# A nanobody against a Mor family transcription activator

The nanobody was modelled against a largely helical surface of a Mor transcription activator family protein from Sphingobacteriaceae. Aromatic and aliphatic side chains sit there among charged and polar ones, and the binder covered them mainly with its CDR3 loop.

Target sequence: MPVSKIKSNIEIINELKSTGALKSLVQCGLFPAKVVYHREIYFYVDAKVEAGEKKSHAVREAAIQFNIDERNIYRILKSFSSKFLYIYE

Starting nanobody: QVQLVESGGGLVQAGGSLRLSCAASRRSSSIKGMAWFRQAPGKEREFVAKIRFFNDRTTYGDSVKGRFTISRDKGKNTVYLQMDSLKPEDTAVYYCAAQNHVSFLVEDWLYQYWGQGTQVTVSS

Predicted complex (target, then binder):
């Protein structure tokens, strides 16, 4: 098995959620809860794009629903889609 | 620094009504929504209702939908829970909670501020 993998931030956050670690890290104060809220926004947009909506339209809808600027939504999408080399054990 | 204070709990007969209030101990513009949770003895804490301040949209737990109404005073961080058609199953400690982000999520661990709780007892 390779010791390193390329993963996006959303993949890492989803792994933490699936194990229950995300909840624990937020509850103990090591993670800010806004990571969970930003993940919510990411999946709202992703679900609409997967359903065939144009990304710019999905972002506009998300801005209305979450009461934040479209610019901030694009930052969230970019941040969660970014990929990094992670080295294991 | 922000403390939430619940009031209005008590003993009531089945079929009766109660109104709970929750006020922040100081104003905070960072509060984006408030919610009610409840916990009966031996049970896990349960979502009851929430209101989002920017558009006054409400969400209710299935067990209280149609019987409970959440509302707020505009311009204040005060919310109310009107509980009608009360049942013995509604007996619980009711907690007020607040979020500093707009969200559709209802999990209790996503709320930053909590009150001490107020007891509601519904006798048959």
């Amino acid at each position: 098995m390779p010791v390193s993998k390329i993963k996006s931030n959303i993949e890492i956050i989803n792994e933490l959620k699936s194990t229950g670690a995300l909840k624990s890290l937020v509850q103990c104060g090591l993670f800010p809860a806004k990571v969970v809220y930003h993940r919510e926004i990411y999946f709202y947009v992703d679900a609409k794009v997967e359903a065939g909506e144009k990304k710019s339209h999905a972002v506009r809808e998300a801005a209305i629903q979450f009461n934040i600027d479209e610019r901030n939504i694009y930052r969230i999408l970019k941040s969660f889609s970014s990929k990094f080399l992670y080295i294991y054990e | 620094q922000v403390q939430l204070v619940e009031s209005g709990g008590g003993l009531v007969q089945a079929g009766g009504s109660l109104r709970l209030s929750c006020a922040a101990s100081r104003r905070s513009s960072s509060i984006k929504g408030m919610a009610w949770f409840r916990q009966a003895p031996g049970k896990e804490r349960e979502f009851v209702a929430k209101i989002r301040f920017f558009n006054d949209r409400t969400t209710y737990g299935d067990s209280v939908k149609g019987r409970f109404t959440i509302s707020r005073d505009k311009g204040k961080n005060t919310v109310y829970l009107q509980m009608d058609s009360l049942k013995p199953e509604d007996t619980a400690v009711y907690y007020c909670a607040a979020q500093n982000h707009v969200s559709f999520l209802v999990e209790d661990w996503l709320y930053q501020y909590w009150g001490q709780g107020t007891q509601v007892t519904v006798s048959s």

All structures and effects described here came from comparing computed models, and none was measured. Residues are numbered sequentially along each chain, without an antibody numbering scheme. Every mutation is in the binder, and each step was compared with the reference, the best design up to that point.

## Step 1. W109M and L110W

In CDR3, W109 lay against target K23, V26, Q27 and V36. L110 packed on target V36 and Y37, and its backbone hydrogen-bonded to Y37. With both mutations in place, predicted binding was far worse. No reliable pose emerged, perhaps because methionine could not cover the broad tryptophan patch, or because the new tryptophan crowded the leucine's site.

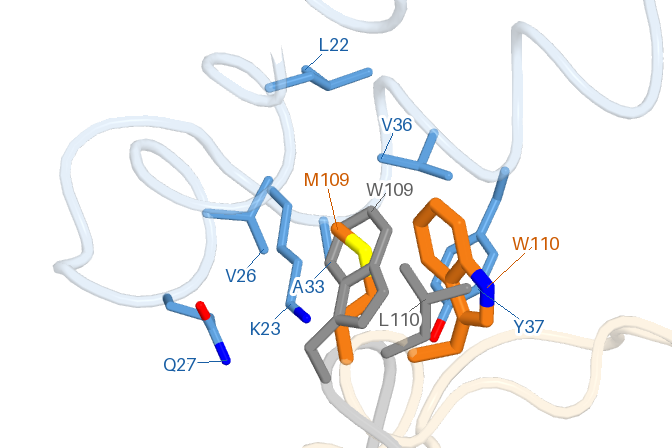
W109M and L110W overlaid on the earlier pose near target K23, V26, V36 and Y37, with old side chains gray, new ones orange and target residues blue. The close-ups each come from a single predicted structure, whose polar contacts are dashed; the discussion ignores those that don't recur across predictions.

## Step 2. M34T and H101F

M34 in CDR1 had no steady target contact, while H101 in CDR3 packed against target K34 and Y37. The pair was predicted to leave binding about the same, so the reference stayed. F101 kept both contacts, suggesting that one flat ring could replace another. Binder Q112 lost its hydrogen bond to target Y37 at no evident net cost.

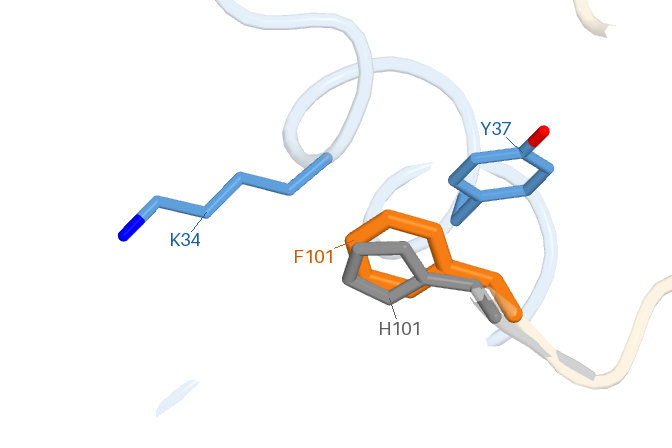
H101F beside target K34 and Y37.

## Step 3. F54L and L110N

F54 in CDR2 rested on target N67, and L110 on target V36 and Y37. Per the model, these mutations probably lowered affinity sharply. The complex had no dependable pose. Asparagine is close to leucine in size but polar, a likely mismatch for this greasy patch, although losing the F54 ring may also have mattered.

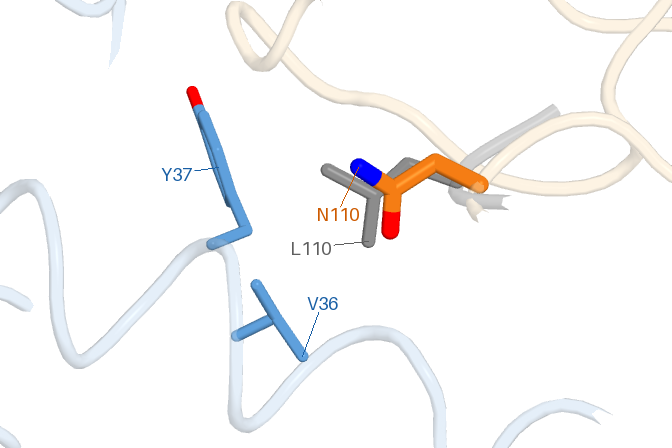
L110N beside target V36 and Y37.

## Step 4. H101W and Q112D

H101 touched target K34 and Y37, and Q112 hydrogen-bonded to that same tyrosine. Applied together, the mutations favored binding in the model, and the variant became the reference. W101 kept both partners, D112 made no steady contact, and binder E107 gained a salt bridge to target K17. The larger ring may have covered the lysine chain and tyrosine better, but neither mutation was tested alone.

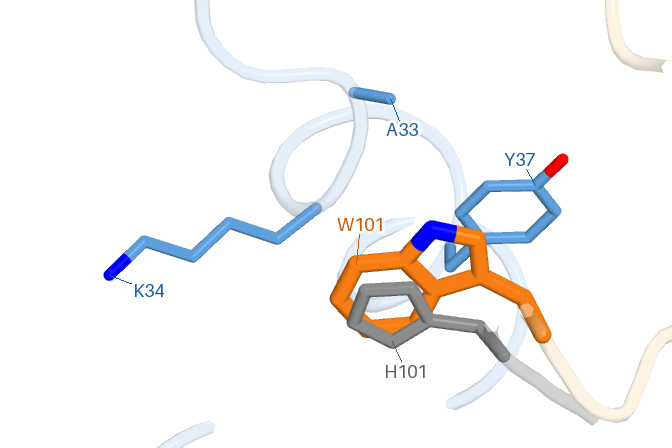
H101W among target A33, K34 and Y37.

## Step 5. W101S and V102L

W101 packed on target K34 and Y37, and its neighbor V102 on target F66. Once both were replaced, the binder was predicted to bind much more loosely. It found no convincing pose. Serine would remove most of the packing surface at 101, while leucine might overfill the space beside target F66.

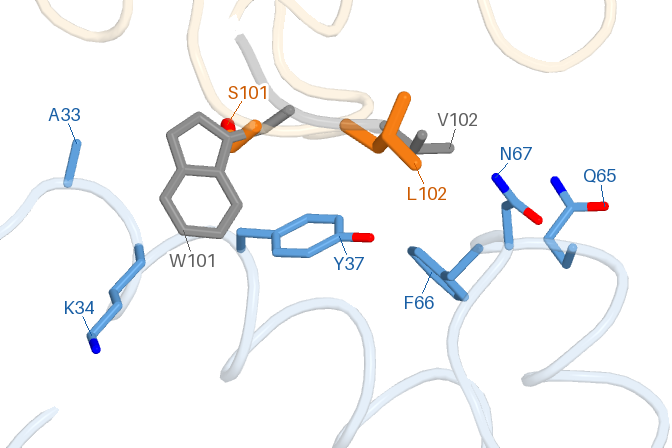
W101S and V102L near target K34, Y37 and F66.

## Step 6. R57T and L105E

In the reference, R57 of CDR2 hydrogen-bonded to target Q65, and L105 packed on target E40. The binder bearing these mutations underperformed the reference in the prediction. T57 had no steady contact, and E105 brought a negative charge close to target E40. Both the lost bond and charge repulsion were plausible costs.

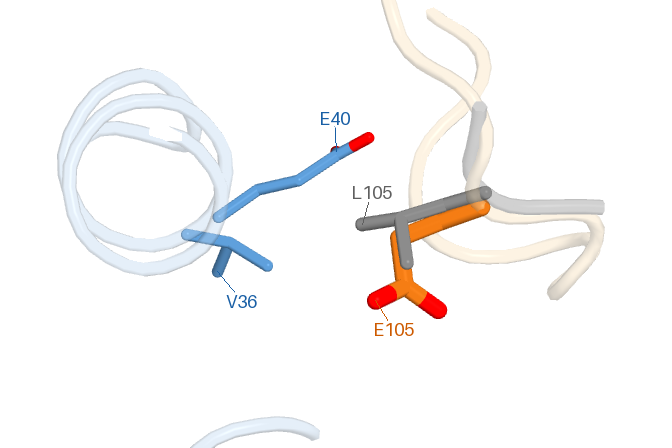
L105E beside target V36 and E40.

## Step 7. N55D and V106T

Neither N55 in CDR2 nor V106 in CDR3 touched the target steadily. With these mutations, the binder was predicted to bind better, and it became the reference. The new residues also lacked steady contacts, so the interface offered no direct explanation.

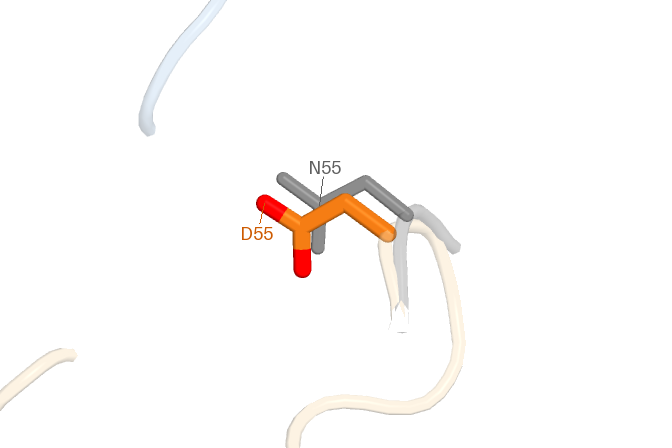
N55D, with no target residue near enough to draw.

## Step 8. V102P and F104P

V102 packed on target F66. F104 packed on target Q65 and F66, with a backbone hydrogen bond to target E40. Introducing the prolines was predicted to compromise binding severely. No credible pose remained. Proline restricts the backbone and lacks an amide hydrogen, so the pair probably distorted the loop as well as removing an aromatic ring.

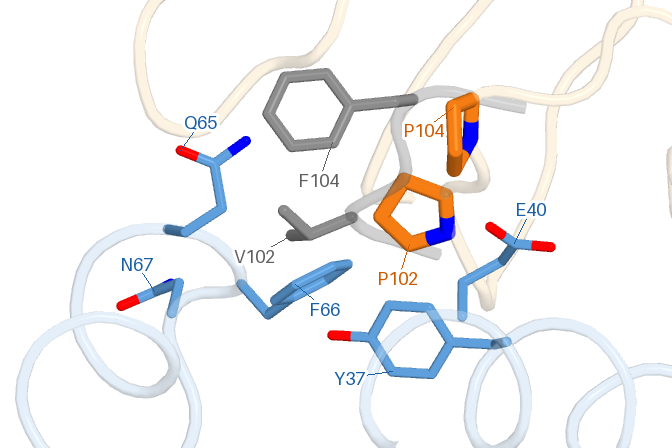
V102P and F104P near target E40, Q65 and F66.

## Step 9. S103I and L105S

S103 packed on target Y37 and hydrogen-bonded to target E40, while L105 packed on both. According to the model, affinity fell steeply. I103 touched both residues without the hydrogen bond, and S105 made only a backbone bond to E40. Binder F104 reached target Y44, but Q99 and L110 lost contacts with target Y37. Exchanging the polar and greasy positions apparently unsettled the loop around that tyrosine.

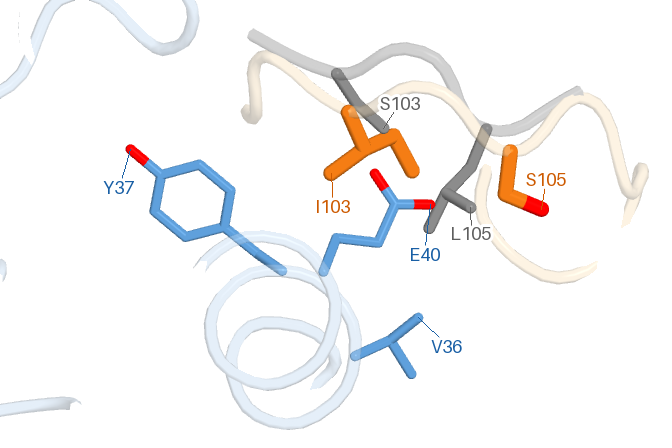
S103I and L105S near target V36, Y37 and E40.

## Step 10. R52L and W101R

R52 in CDR2 hydrogen-bonded to the backbone of target Q65, and W101 packed on target K34 and Y37. Applied to the reference, the pair disfavored binding in the model. L52 made no steady contact, and binder L105 lost its packing on target Y37. R101 kept the tryptophan's partners, so the missing bond at 52 was a reasonable suspect, though a positive charge near target K34 could also have hurt.

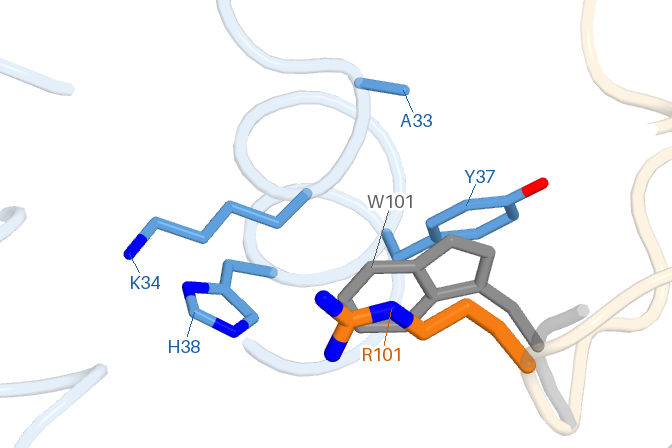
W101R among target A33, K34, Y37 and H38.

## Step 11. Q99W and W109I

Q99 in CDR3 packed on and hydrogen-bonded to target Y37, while W109 covered target K23, V26, Q27 and V36. With both changed, the binder was expected to bind far more loosely. The model could not place it reliably. Tryptophan may have been too bulky at 99, and isoleucine too small at 109.

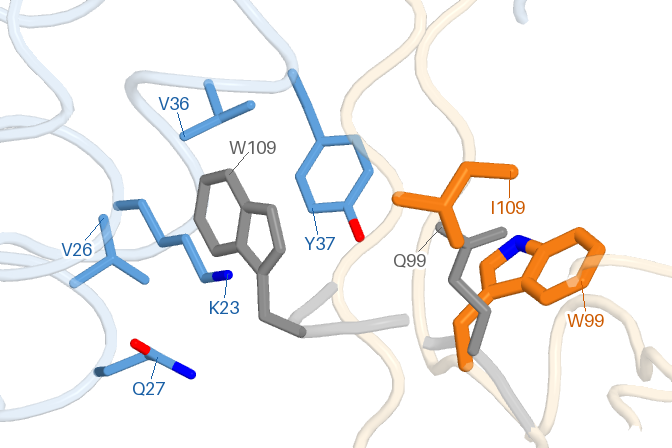
Q99W and W109I overlaid on the earlier pose near target K23, V26, Q27, V36 and Y37.

## Step 12. F104M and W109D

F104 lay on target Q65 and F66, and W109 on the patch around target V26. The double mutant fell far short of the reference in predicted binding. Its pose was uncertain. Both rings were gone, and aspartate would probably be costly to bury against valines, even with target K23 nearby.

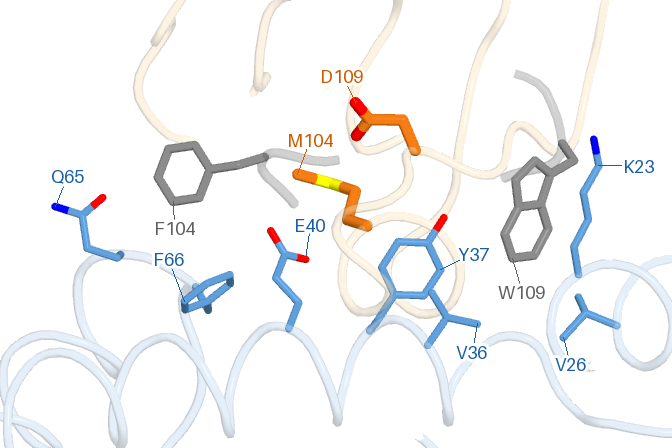
F104M and W109D overlaid on the earlier pose near target K23, V26, V36, Q65 and F66.

## Step 13. L105I and L110R

These leucines both touched target Y37, with L105 also on target E40 and L110 on target V36. With the two replaced, predicted binding was much worse. No stable pose was found. A long, charged arginine on a hydrophobic patch seemed the likelier problem, but isoleucine's different branching could not be excluded.

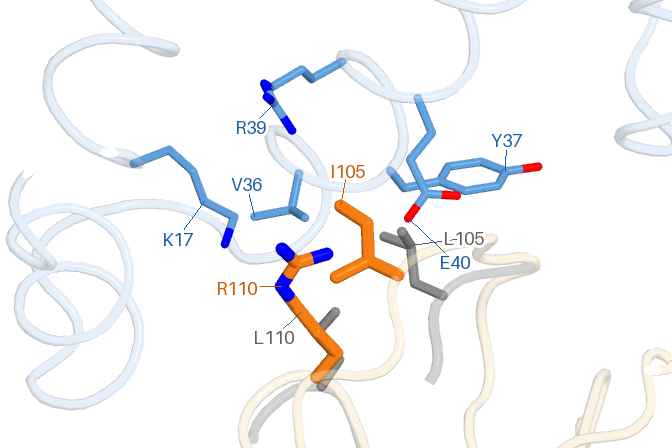
L105I and L110R near target V36, Y37, R39 and E40.

## Step 14. G33S and Y111F

G33 in CDR1 and Y111 in CDR3 had no steady target contacts. Making these mutations was predicted to improve binding, and both were carried forward. Neither new residue contacted the target steadily. They may have helped shape the loops, but the contacts did not explain the gain.

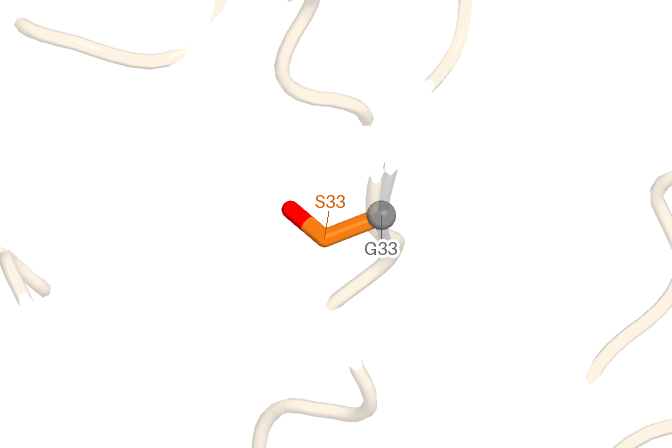
G33S, with no target residue within drawing range.

## Step 15. S103D and L110F

S103 hydrogen-bonded to target E40 and touched target Y37, while L110 packed on target V36 and Y37. Per the model, this pair greatly reduced affinity. There was no trustworthy pose. Aspartate would face a like charge on E40, and phenylalanine may have fitted the leucine's site poorly.

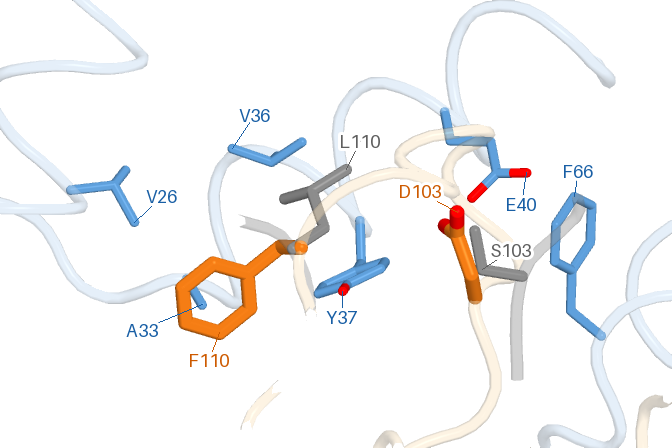
S103D and L110F overlaid on the earlier pose near target V36, Y37 and E40.

## Step 16. R52L and S103G

R52 bonded to the backbone of target Q65, and S103 to target E40. Together the mutations strongly disfavored binding in the prediction. L52 had no steady contact, and G103 only grazed target E40 and F66. Binder F104 gained packing on E40, but the salt bridge from E107 to target K17 and the packing of L110 on target Y37 disappeared. Losing both polar anchors probably let the loop shift.

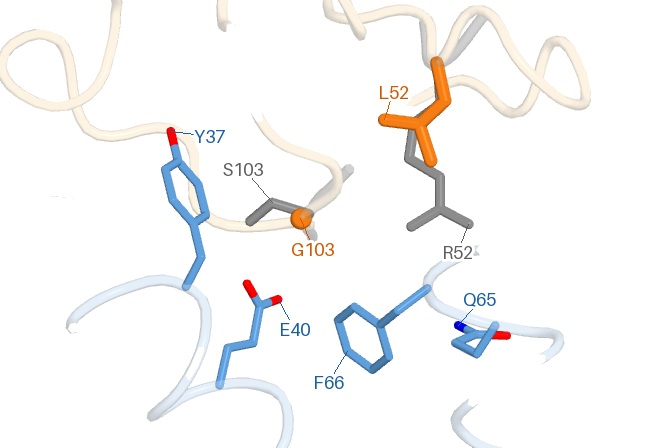
The R52L and S103G variant, viewed around target Y37, E40, Q65 and F66.

## Step 17. R52L and W101F

R52 again started bonded to the backbone of target Q65, with W101 against target K34 and Y37. This variant was predicted to bind far more loosely. F101 kept both partners, but L52 had no steady contact and binder L105 lost target Y37. Phenylalanine had been tolerated in step 2, which cast suspicion on R52L, although here it replaced a larger ring. The contacts did not show why this fared worse than step 10.

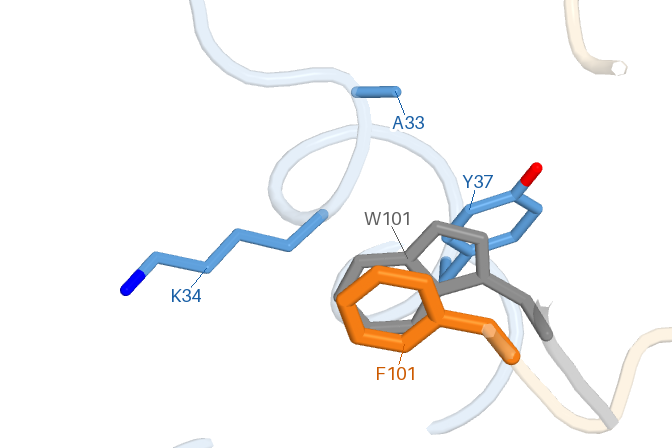
W101F among target A33, K34 and Y37.

## Step 18. F104Y and L110I

F104 packed on target Q65 and F66, and L110 on target V36 and Y37. The binder bearing these mutations performed far below the reference in the model. It had no well-defined pose. Both changes were conservative, suggesting that at least one site was sensitive to an added hydroxyl or a shifted branch.

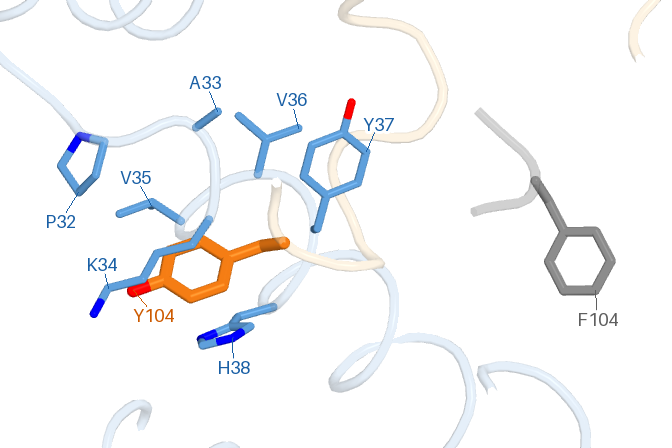
F104Y overlaid on the earlier pose, with target A33, K34, V36 and Y37 among the residues drawn.

## Step 19. S103A and L105Y

S103 and L105 both contacted target Y37 and E40, the serine through a hydrogen bond to E40. With both replaced, predicted binding was far weaker. A103 kept only the packing on Y37. Y105 packed on target V36 and E40 and hydrogen-bonded to target R39, while binder F104 gained packing on target E40 and Y44. These additions apparently could not make up for the lost serine bond or the leucine's fit against Y37.

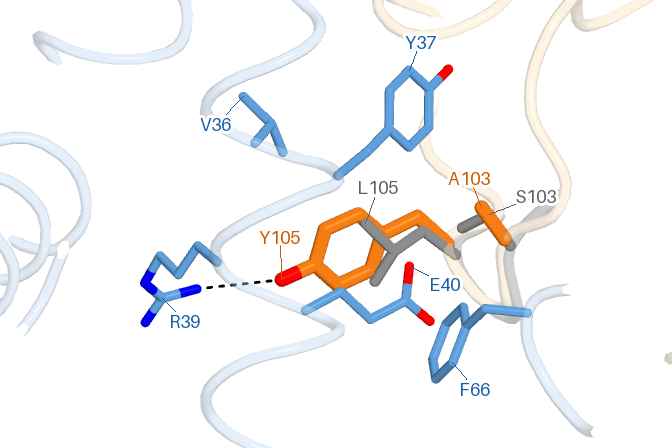
S103A and L105Y near target V36, Y37, R39, E40 and F66.

## The final design

The best design was the reference from step 14, carrying G33S, N55D, H101W, V106T, Y111F and Q112D. It was predicted to bind far better than the start, with moderate confidence in the interface. Among the mutated residues, only W101 contacted the target steadily.

Final nanobody: QVQLVESGGGLVQAGGSLRLSCAASRRSSSIKSMAWFRQAPGKEREFVAKIRFFDDRTTYGDSVKGRFTISRDKGKNTVYLQMDSLKPEDTAVYYCAAQNWVSFLTEDWLFDYWGQGTQVTVSS

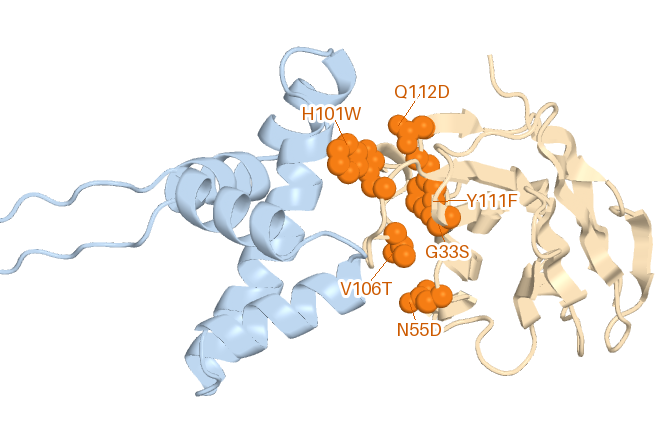
The final complex, with the target pale blue, the binder pale orange and side chains that differ from the start shown as orange spheres.

## What this target wants from a binder

The predictions favored a CDR3 gathered around target Y37, with binder Q99 hydrogen-bonding to it, leucines at 105 and 110 packing on it, and a broad ring such as W101 spanning it and target K34. On either side, they favored W109 over the patch around target V26, and V102 and F104 against target F66.

The preferred polar contacts were a small hydroxyl side chain at 103 bonding to target E40, arginines at 52 and 57 reaching target Q65, and E107 pairing with target K17. Binder F54 added packing on target N67.

The models argued against acidic residues near target E40, prolines at 102 and 104, smaller side chains at 109, and even conservative replacements for L110. Because mutations came in pairs, these preferences remain inferences. The predicted gains came from keeping this core intact while enlarging the ring at 101 and varying positions at its margins.